# Designing a minibinder against an amino acid transporter

The target is an amino acid transporter.

Target sequence: MTPSTPTLATRWEPLPPRVVAELLGPSSARWWLSGGVALDHWLGTNTREHDNIDVSTTIADLPQVVQDLPAPFSAWAPSGDGVVPWAEADMDADLQPIRIHDDATGAWVMQVDVEDGTDSLWVYRRDPRLQLPWDRAVIDVDGIPTGAPEVQLVWKALRPRPEDDADKDAVLPELSNEARAWWEHAILTIHPHSSWSIHVRTPFAPGKASWNRTRR

Starting binder: MPTLEDFLDLFPEILGDFVYELEEFAEEADDDEDDEEELEALIEHYLKAISEFLEDGANYFKENA

This is the structural model for those sequences.
Amino acid sequence: MTPSTPTLATRWEPLPPRVVAELLGPSSARWWLSGGVALDHWLGTNTREHDNIDVSTTIADLPQVVQDLPAPFSAWAPSGDGVVPWAEADMDADLQPIRIHDDATGAWVMQVDVEDGTDSLWVYRRDPRLQLPWDRAVIDVDGIPTGAPEVQLVWKALRPRPEDDADKDAVLPELSNEARAWWEHAILTIHPHSSWSIHVRTPFAPGKASWNRTRR
Amino acid sequence: MPTLEDFLDLFPEILGDFVYELEEFAEEADDDEDDEEELEALIEHYLKAISEFLEDGANYFKENA
Repeated sequence: MTPSTPTLATRWEPLPPRVVAELLGPSSARWWLSGGVALDHWLGTNTREHDNIDVSTTIADLPQVVQDLPAPFSAWAPSGDGVVPWAEADMDADLQPIRIHDDATGAWVMQVDVEDGTDSLWVYRRDPRLQLPWDRAVIDVDGIPTGAPEVQLVWKALRPRPEDDADKDAVLPELSNEARAWWEHAILTIHPHSSWSIHVRTPFAPGKASWNRTRR
Repeated sequence: MPTLEDFLDLFPEILGDFVYELEEFAEEADDDEDDEEELEALIEHYLKAISEFLEDGANYFKENA
């Protein structure tokens, strides 16, 4: 086996957001930072350690994102218990997440997630009832297209992990009232059984009873 | 103002949410290590959330009774 053939056990050396933007910025494809690193980028601080960096695109733009990757970066699709090069991927299979390998260092550097949308609207892949204009779903943060923080918190609301809870606790106090209200409505509608919906529905938390008396 | 009746109405809904998520997990699971880790995280997360709800309610009624 050559040192450049990755597996699922291959180590991660995630790229910083500025480097991601340098790699993907020339592309005409729609892409944006997503996940926990996008939240830290929006907050302007590193709130925790991140094992990877997520970039989102649409199914229509995914081939262009891959095509525009410069050497020594290569794209790999999931296949059974492992990965195959993008060129060998079964196009009828679920092709996400796509992992980007730095063939020079032998490390995973970026994950590419596939989301849904139309020309004018971002569409939540898990439930198309939730939609936003693209300029609400993807915002500019220091010149880098970045998934809106309230949208990232919708993705994380399905079976949140401890790091997702940390992200929520860091982000919610910084959201505008409009963004927080949108998020609360979204999770009550889309993820009504999420444990985070308990927080939204309960009026009993300290300080909350005086300002959040009417929501379930 | 939130009441004891509101608390008693809401708690069964929260337990129902946990049961719903466990049932969805059981339909998806195929008994491998990734599924075991996911189940442990799900249970731990809901136990924490339920505990916080109970503590918040108890503290609220103690302070506002």

Every structure and binding effect described here is a computational prediction rather than a laboratory measurement.

## 1. E38K

Q: Does E38K compromise recognition of the target?

A: No, predicted recognition is about the same, and the starting design remains the incumbent. In the binder's second helix, E38 forms a salt bridge with target R159, whereas lysine finds no lasting partner. Binder L42 now rests against R159, which may offset that loss, while binder Y60 loses touch with target A209.

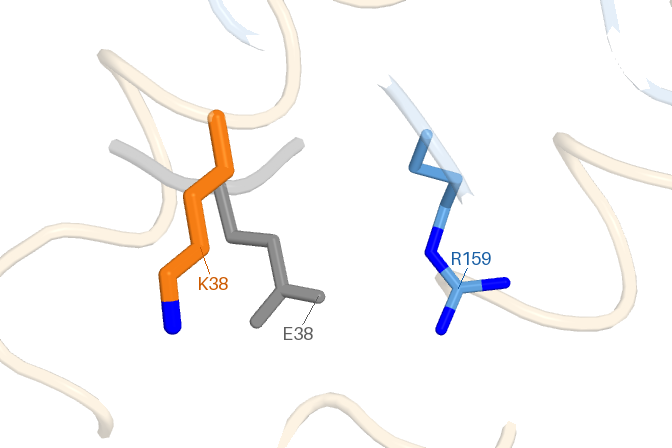
E38K beside target R159, with the old side chain in gray, the new one in orange and the target residue in blue. In every panel, a dashed line is a polar contact in that particular model; the discussion ignores those that don't recur across predictions.

## 2. F53L

Q: Does the F53L mutant bind less or more avidly than the incumbent?

A: Less avidly, by prediction, so F53 stays. This second-helix ring lies against target I198, T202 and F204. With leucine, the binder cannot be placed reliably on the target, so the new contacts are unknown. The smaller side chain may leave that largely nonpolar patch underfilled.

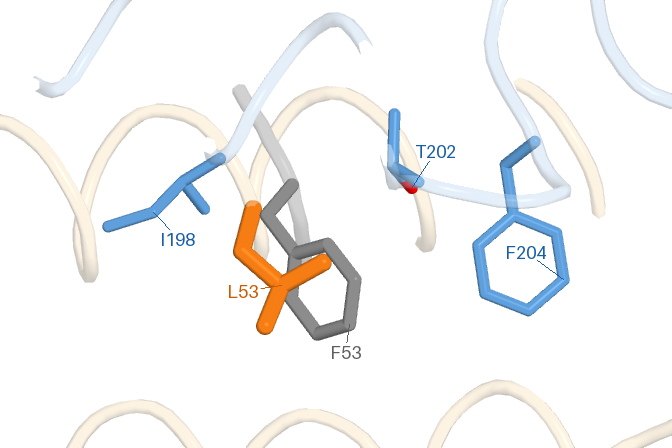
F53L with target I198, T202 and F204.

## 3. F61L

Q: Might the F61L mutant bind the target more poorly?

A: Yes, poorer binding is expected, and the replacement is dropped. F61, late in the binder's second helix, contacts target F204. The mutant's binding arrangement is too uncertain to read, though losing contact between aromatic rings is a plausible cost.

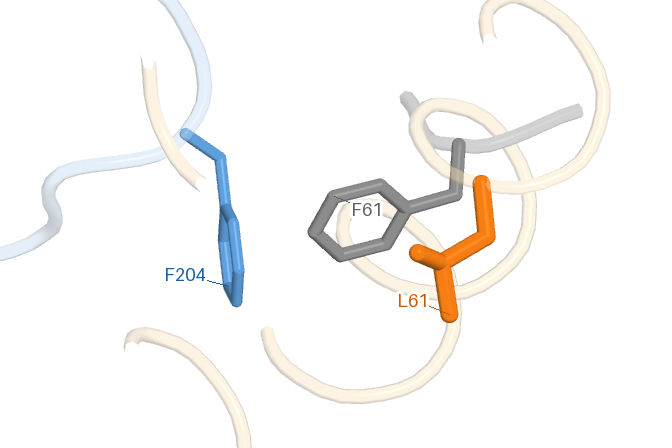
F61L with target F204.

## 4. H45N

Q: Is binding lower or higher after H45N?

A: Predicted binding is far higher, and this mutant becomes the incumbent. In the binder's second helix, H45 sits against target P160 and hydrogen-bonds to target D165 and S195. Asparagine keeps these interactions and adds a hydrogen bond to the P160 backbone, while binder K48 gains a salt bridge with D165. The compact amide seems to fit this polar site better than the ring.

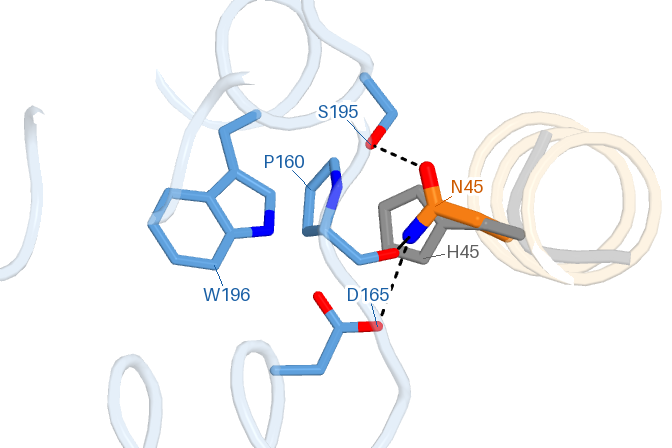
H45N with target P160, D165, S195 and W196.

## 5. E24H

Q: Does E24H disrupt association with the target?

A: Yes, predicted association is weaker, so E24 stays. At this position in the binder's first helix, both glutamate and histidine only graze target R159. The contacts do not explain the result, although losing a negative charge near arginine could contribute.

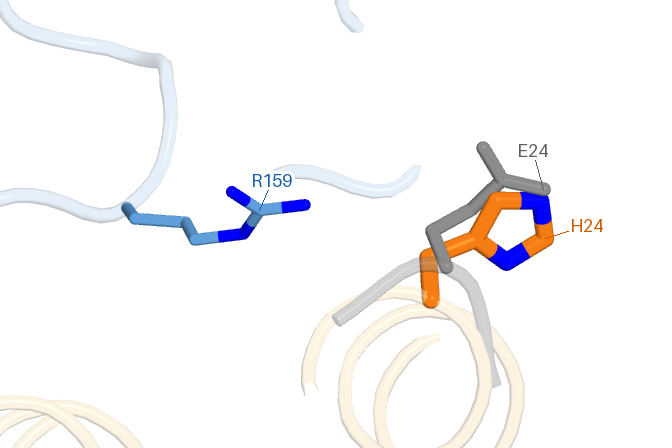
E24H with target R159.

## 6. N45E

Q: Does the N45E mutant bind more tightly or more loosely than the incumbent?

A: Neither; it is predicted to bind about as well, and N45 stays. Glutamate lies against target P160 and S195 and keeps the hydrogen bond to S195. It gives up the bonds to the P160 backbone and target D165, and puts its negative charge near that aspartate. The contacts leave it unclear why this costs so little, but they suggest that the backbone bond is not essential.

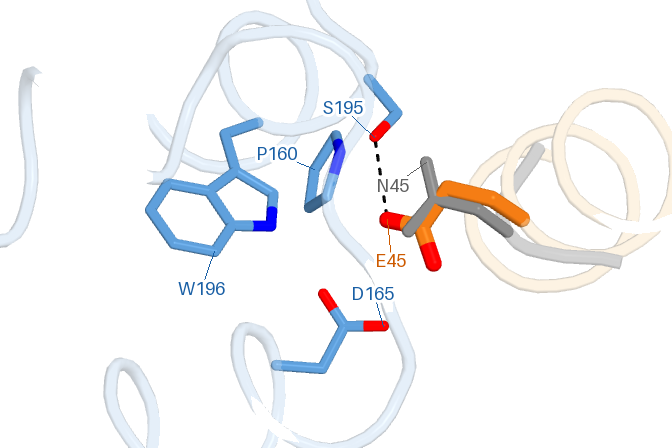
N45E with target P160, D165, S195 and W196.

## 7. Y46W

Q: Does Y46W compromise recognition of the target?

A: No, predicted recognition improves, and the incumbent now carries H45N and Y46W. In the binder's second helix, Y46 touches target S195 and hydrogen-bonds to the target backbone at H193 and S195. Tryptophan loses those bonds but spreads across target S194, S195 and I198. Its broader ring apparently buries enough surface to repay the loss.

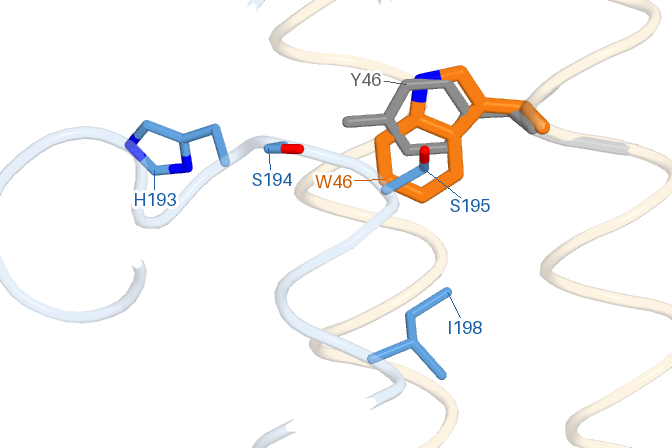
Y46W with target H193, S194, S195 and I198.

## 8. W46N

Q: Does the W46N mutant bind less or more avidly than the incumbent?

A: Less avidly in the prediction, so W46 is kept. Where tryptophan covers target S194, S195 and I198, asparagine only brushes S195. Binder L10 also loses contact with target T202. The amide that suits binder position 45 is probably too small for its neighbor's site.

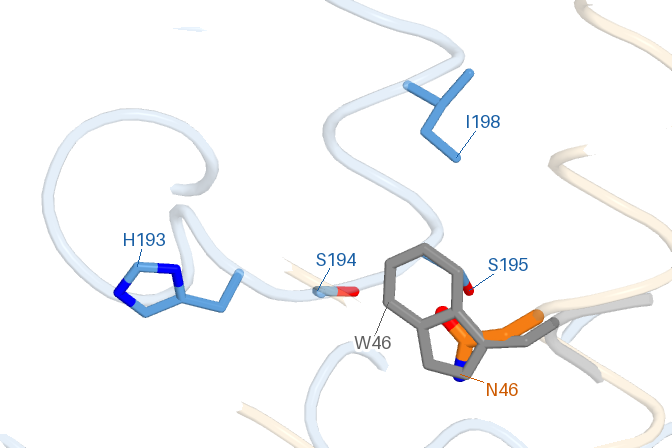
W46N with target H193, S194, S195 and I198.

## 9. L10Y

Q: Might the L10Y mutant bind the target more poorly?

A: Yes, much poorer binding is expected, and the incumbent stands. L10, in the binder's first helix, nestles against target R201 and T202. Tyrosine is larger yet makes only glancing contact with R201, suggesting that its rigid ring cannot settle where leucine does.

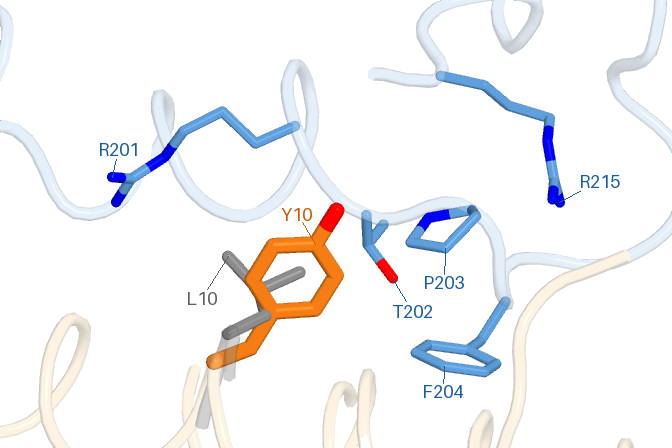
L10Y with target R201, T202, P203, F204 and R215.

## 10. A49F

Q: Is binding lower or higher after A49F?

A: Computed binding is lower, so A49 stays. This alanine in the binder's second helix skims target S195 and I198. Phenylalanine reaches target D165, K168, S195 and W196, but binder L10 loses target T202. Extra contact need not help: the ring may crowd the site or keep water from charged groups.

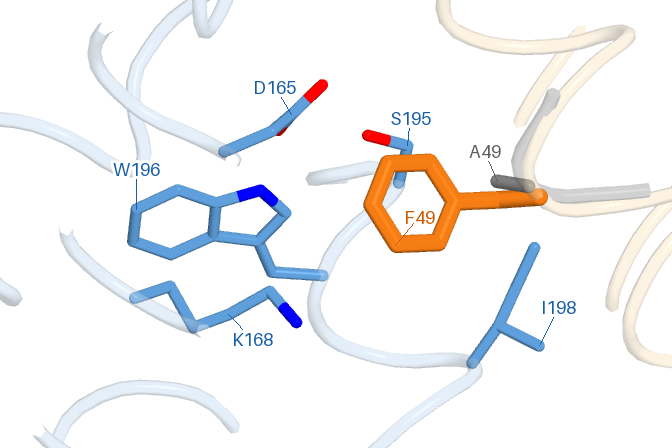
A49F with target D165, K168, S195, W196 and I198.

## 11. D56K

Q: Does D56K disrupt association with the target?

A: Yes, modelled association is severely weakened, and the replacement is dropped. D56, in the binder's second helix, fits against target F204 and A205. Lysine holds no consistent contact, and binder L10 loses target T202. Length and charge change together here, so either could be responsible.

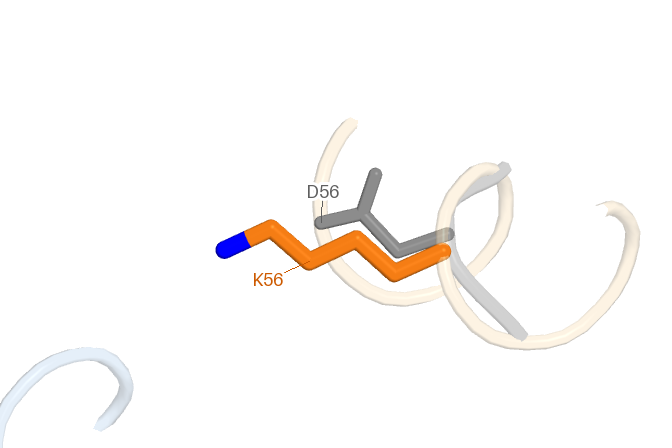
D56K with the old binder laid onto the new pose and no target residue close enough to be drawn.

## 12. L10A

Q: Does the L10A mutant bind more tightly or more loosely than the incumbent?

A: Far more loosely, by prediction, so L10 stays. Alanine gives up leucine's contacts with target R201 and T202 and just grazes target P203. Binder D6 gains contact with P203, while binder D56 loses target A205. With tyrosine also faring badly, this site appears to need something close to leucine's size and shape.

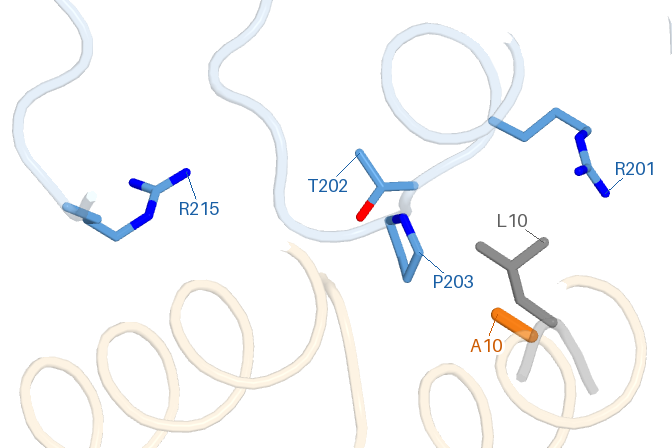
L10A with target R201, T202, P203 and R215.

## 13. F53L

Q: Does F53L compromise recognition now that H45N and Y46W are in place?

A: Yes, predicted recognition is badly compromised, and F53 is retained. This time the contacts can be read: leucine still meets target I198 but loses target T202 and F204. That supports the idea that the ring is needed to span the patch.

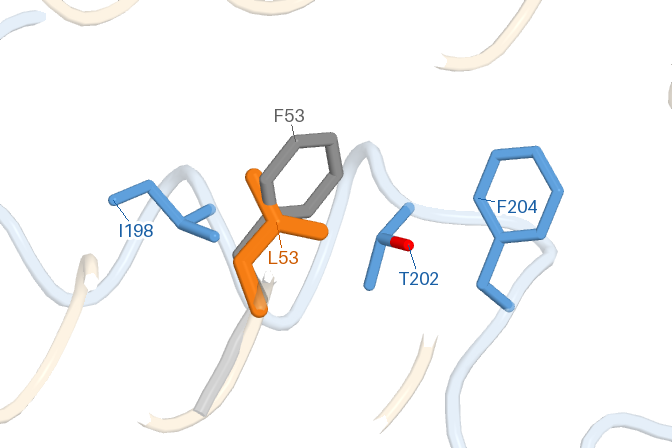
F53L with target I198, T202 and F204.

## 14. D56I

Q: Does the D56I mutant bind less or more avidly than the incumbent?

A: Far less avidly, as computed, so D56 stays. Isoleucine keeps the contacts with target F204 and A205, but binder F53 loses F204 and binder N45 loses its hydrogen bond to the target's P160 backbone. Since lysine is costly too, aspartate's compact shape or negative charge may help seat the second helix.

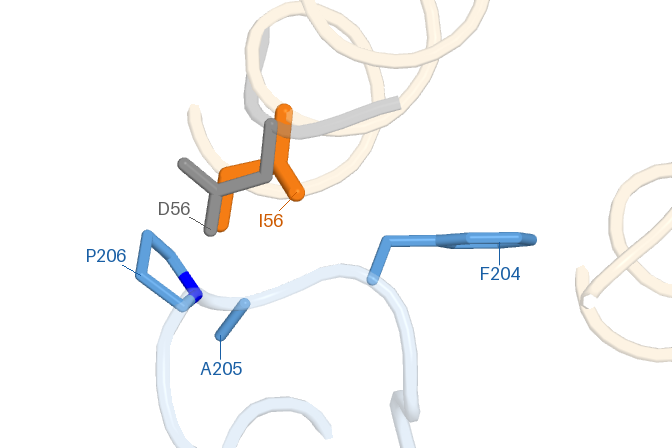
D56I with target F204, A205 and P206.

## 15. M1Q

Q: Might the M1Q mutant bind the target more poorly?

A: No; similar binding is expected, and the incumbent is unchanged. At the tip of the binder's opening loop, neither methionine nor glutamine makes lasting contact with the target, which probably explains the indifference.

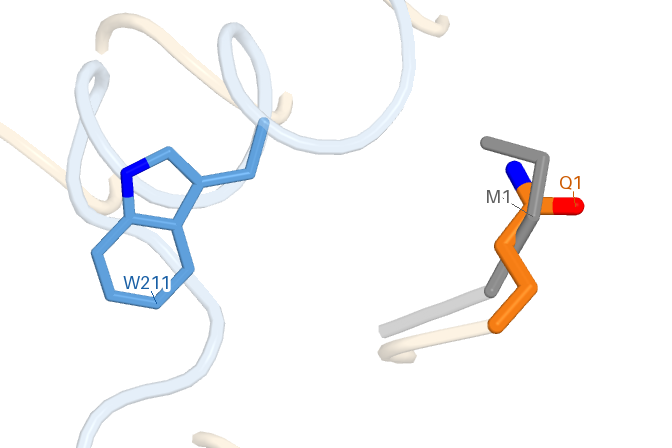
M1Q with target W211.

## 16. Y20S

Q: Is binding lower or higher after Y20S?

A: Predicted binding is lower, so Y20 stays. This ring in the binder's first helix leans on target H193, which serine seems too short to reach. Binder E21 also loses H193, binder L10 loses target T202, and binder N45 loses its bond to the target's P160 backbone. A new salt bridge between binder K48 and target D169 apparently cannot compensate.

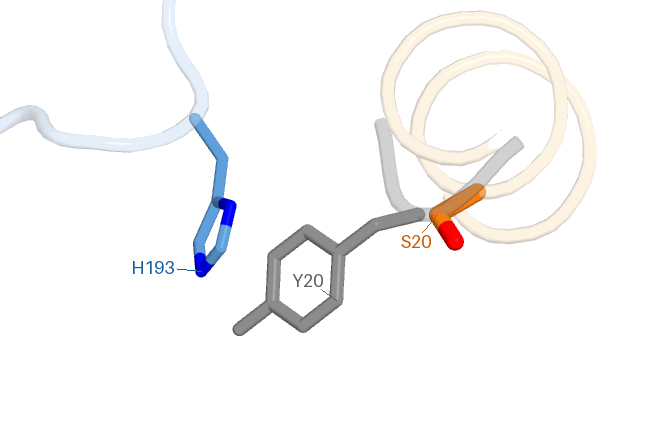
Y20S with target H193.

## 17. P2M

Q: Does P2M disrupt association with the target?

A: Yes, association is predicted to weaken, and P2 is kept. In the binder's opening loop, proline rests on target P203 and F204. Methionine meets target T202 and P203 instead, and the binder shifts. Its Y60 gains contact with P203, while its L10, D56 and F61 lose target T202, A205 and F204, respectively. Proline's rigidity may help hold this end of the interface in place.

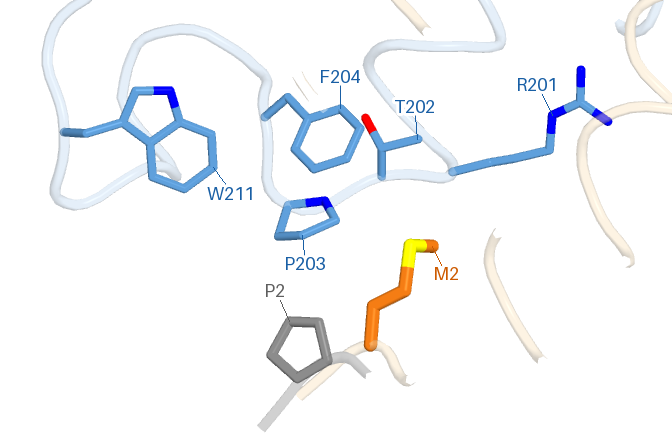
P2M with target R201, T202, P203, F204 and W211.

## What this target wants from a binder

The best design carries H45N and Y46W. It has a confidently modelled interface and is predicted to bind far better than the starting binder.

Final binder: MPTLEDFLDLFPEILGDFVYELEEFAEEADDDEDDEEELEALIENWLKAISEFLEDGANYFKENA

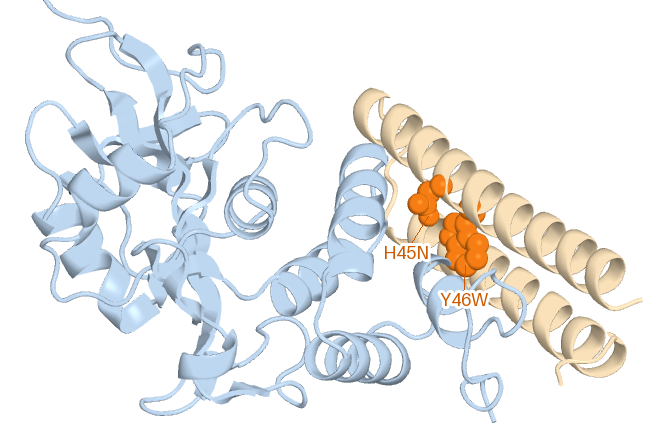
The final complex, with the target in pale blue, the binder in pale orange and the side chains that differ from the start as orange spheres.

On the binder's second helix, the predictions favor a polar side chain at position 45, facing target P160, D165 and S195. Asparagine does far better than histidine there, and glutamate about matches asparagine. Position 46 prefers a broad aromatic ring across target S194, S195 and I198, while nearby position 49 does better with alanine than with phenylalanine.

Around target F204, the predictions favor keeping the binder's phenylalanines at 53 and 61, aspartate at 56 and proline at 2. On the first helix, they favor leucine at 10 against target R201 and T202, and tyrosine at 20 against target H193. Binder E13 and D17 form salt bridges with target R201, as binder E28 does with target R159, but no mutant tests their importance.

The replacements to avoid are those that shrink the interface rings, swap L10 for something much larger or smaller, or put lysine or isoleucine at binder position 56. Histidine at 24 is also disfavored, for unclear reasons. Binder positions 1 and 38 each tolerate the one replacement tried, with no predicted gain.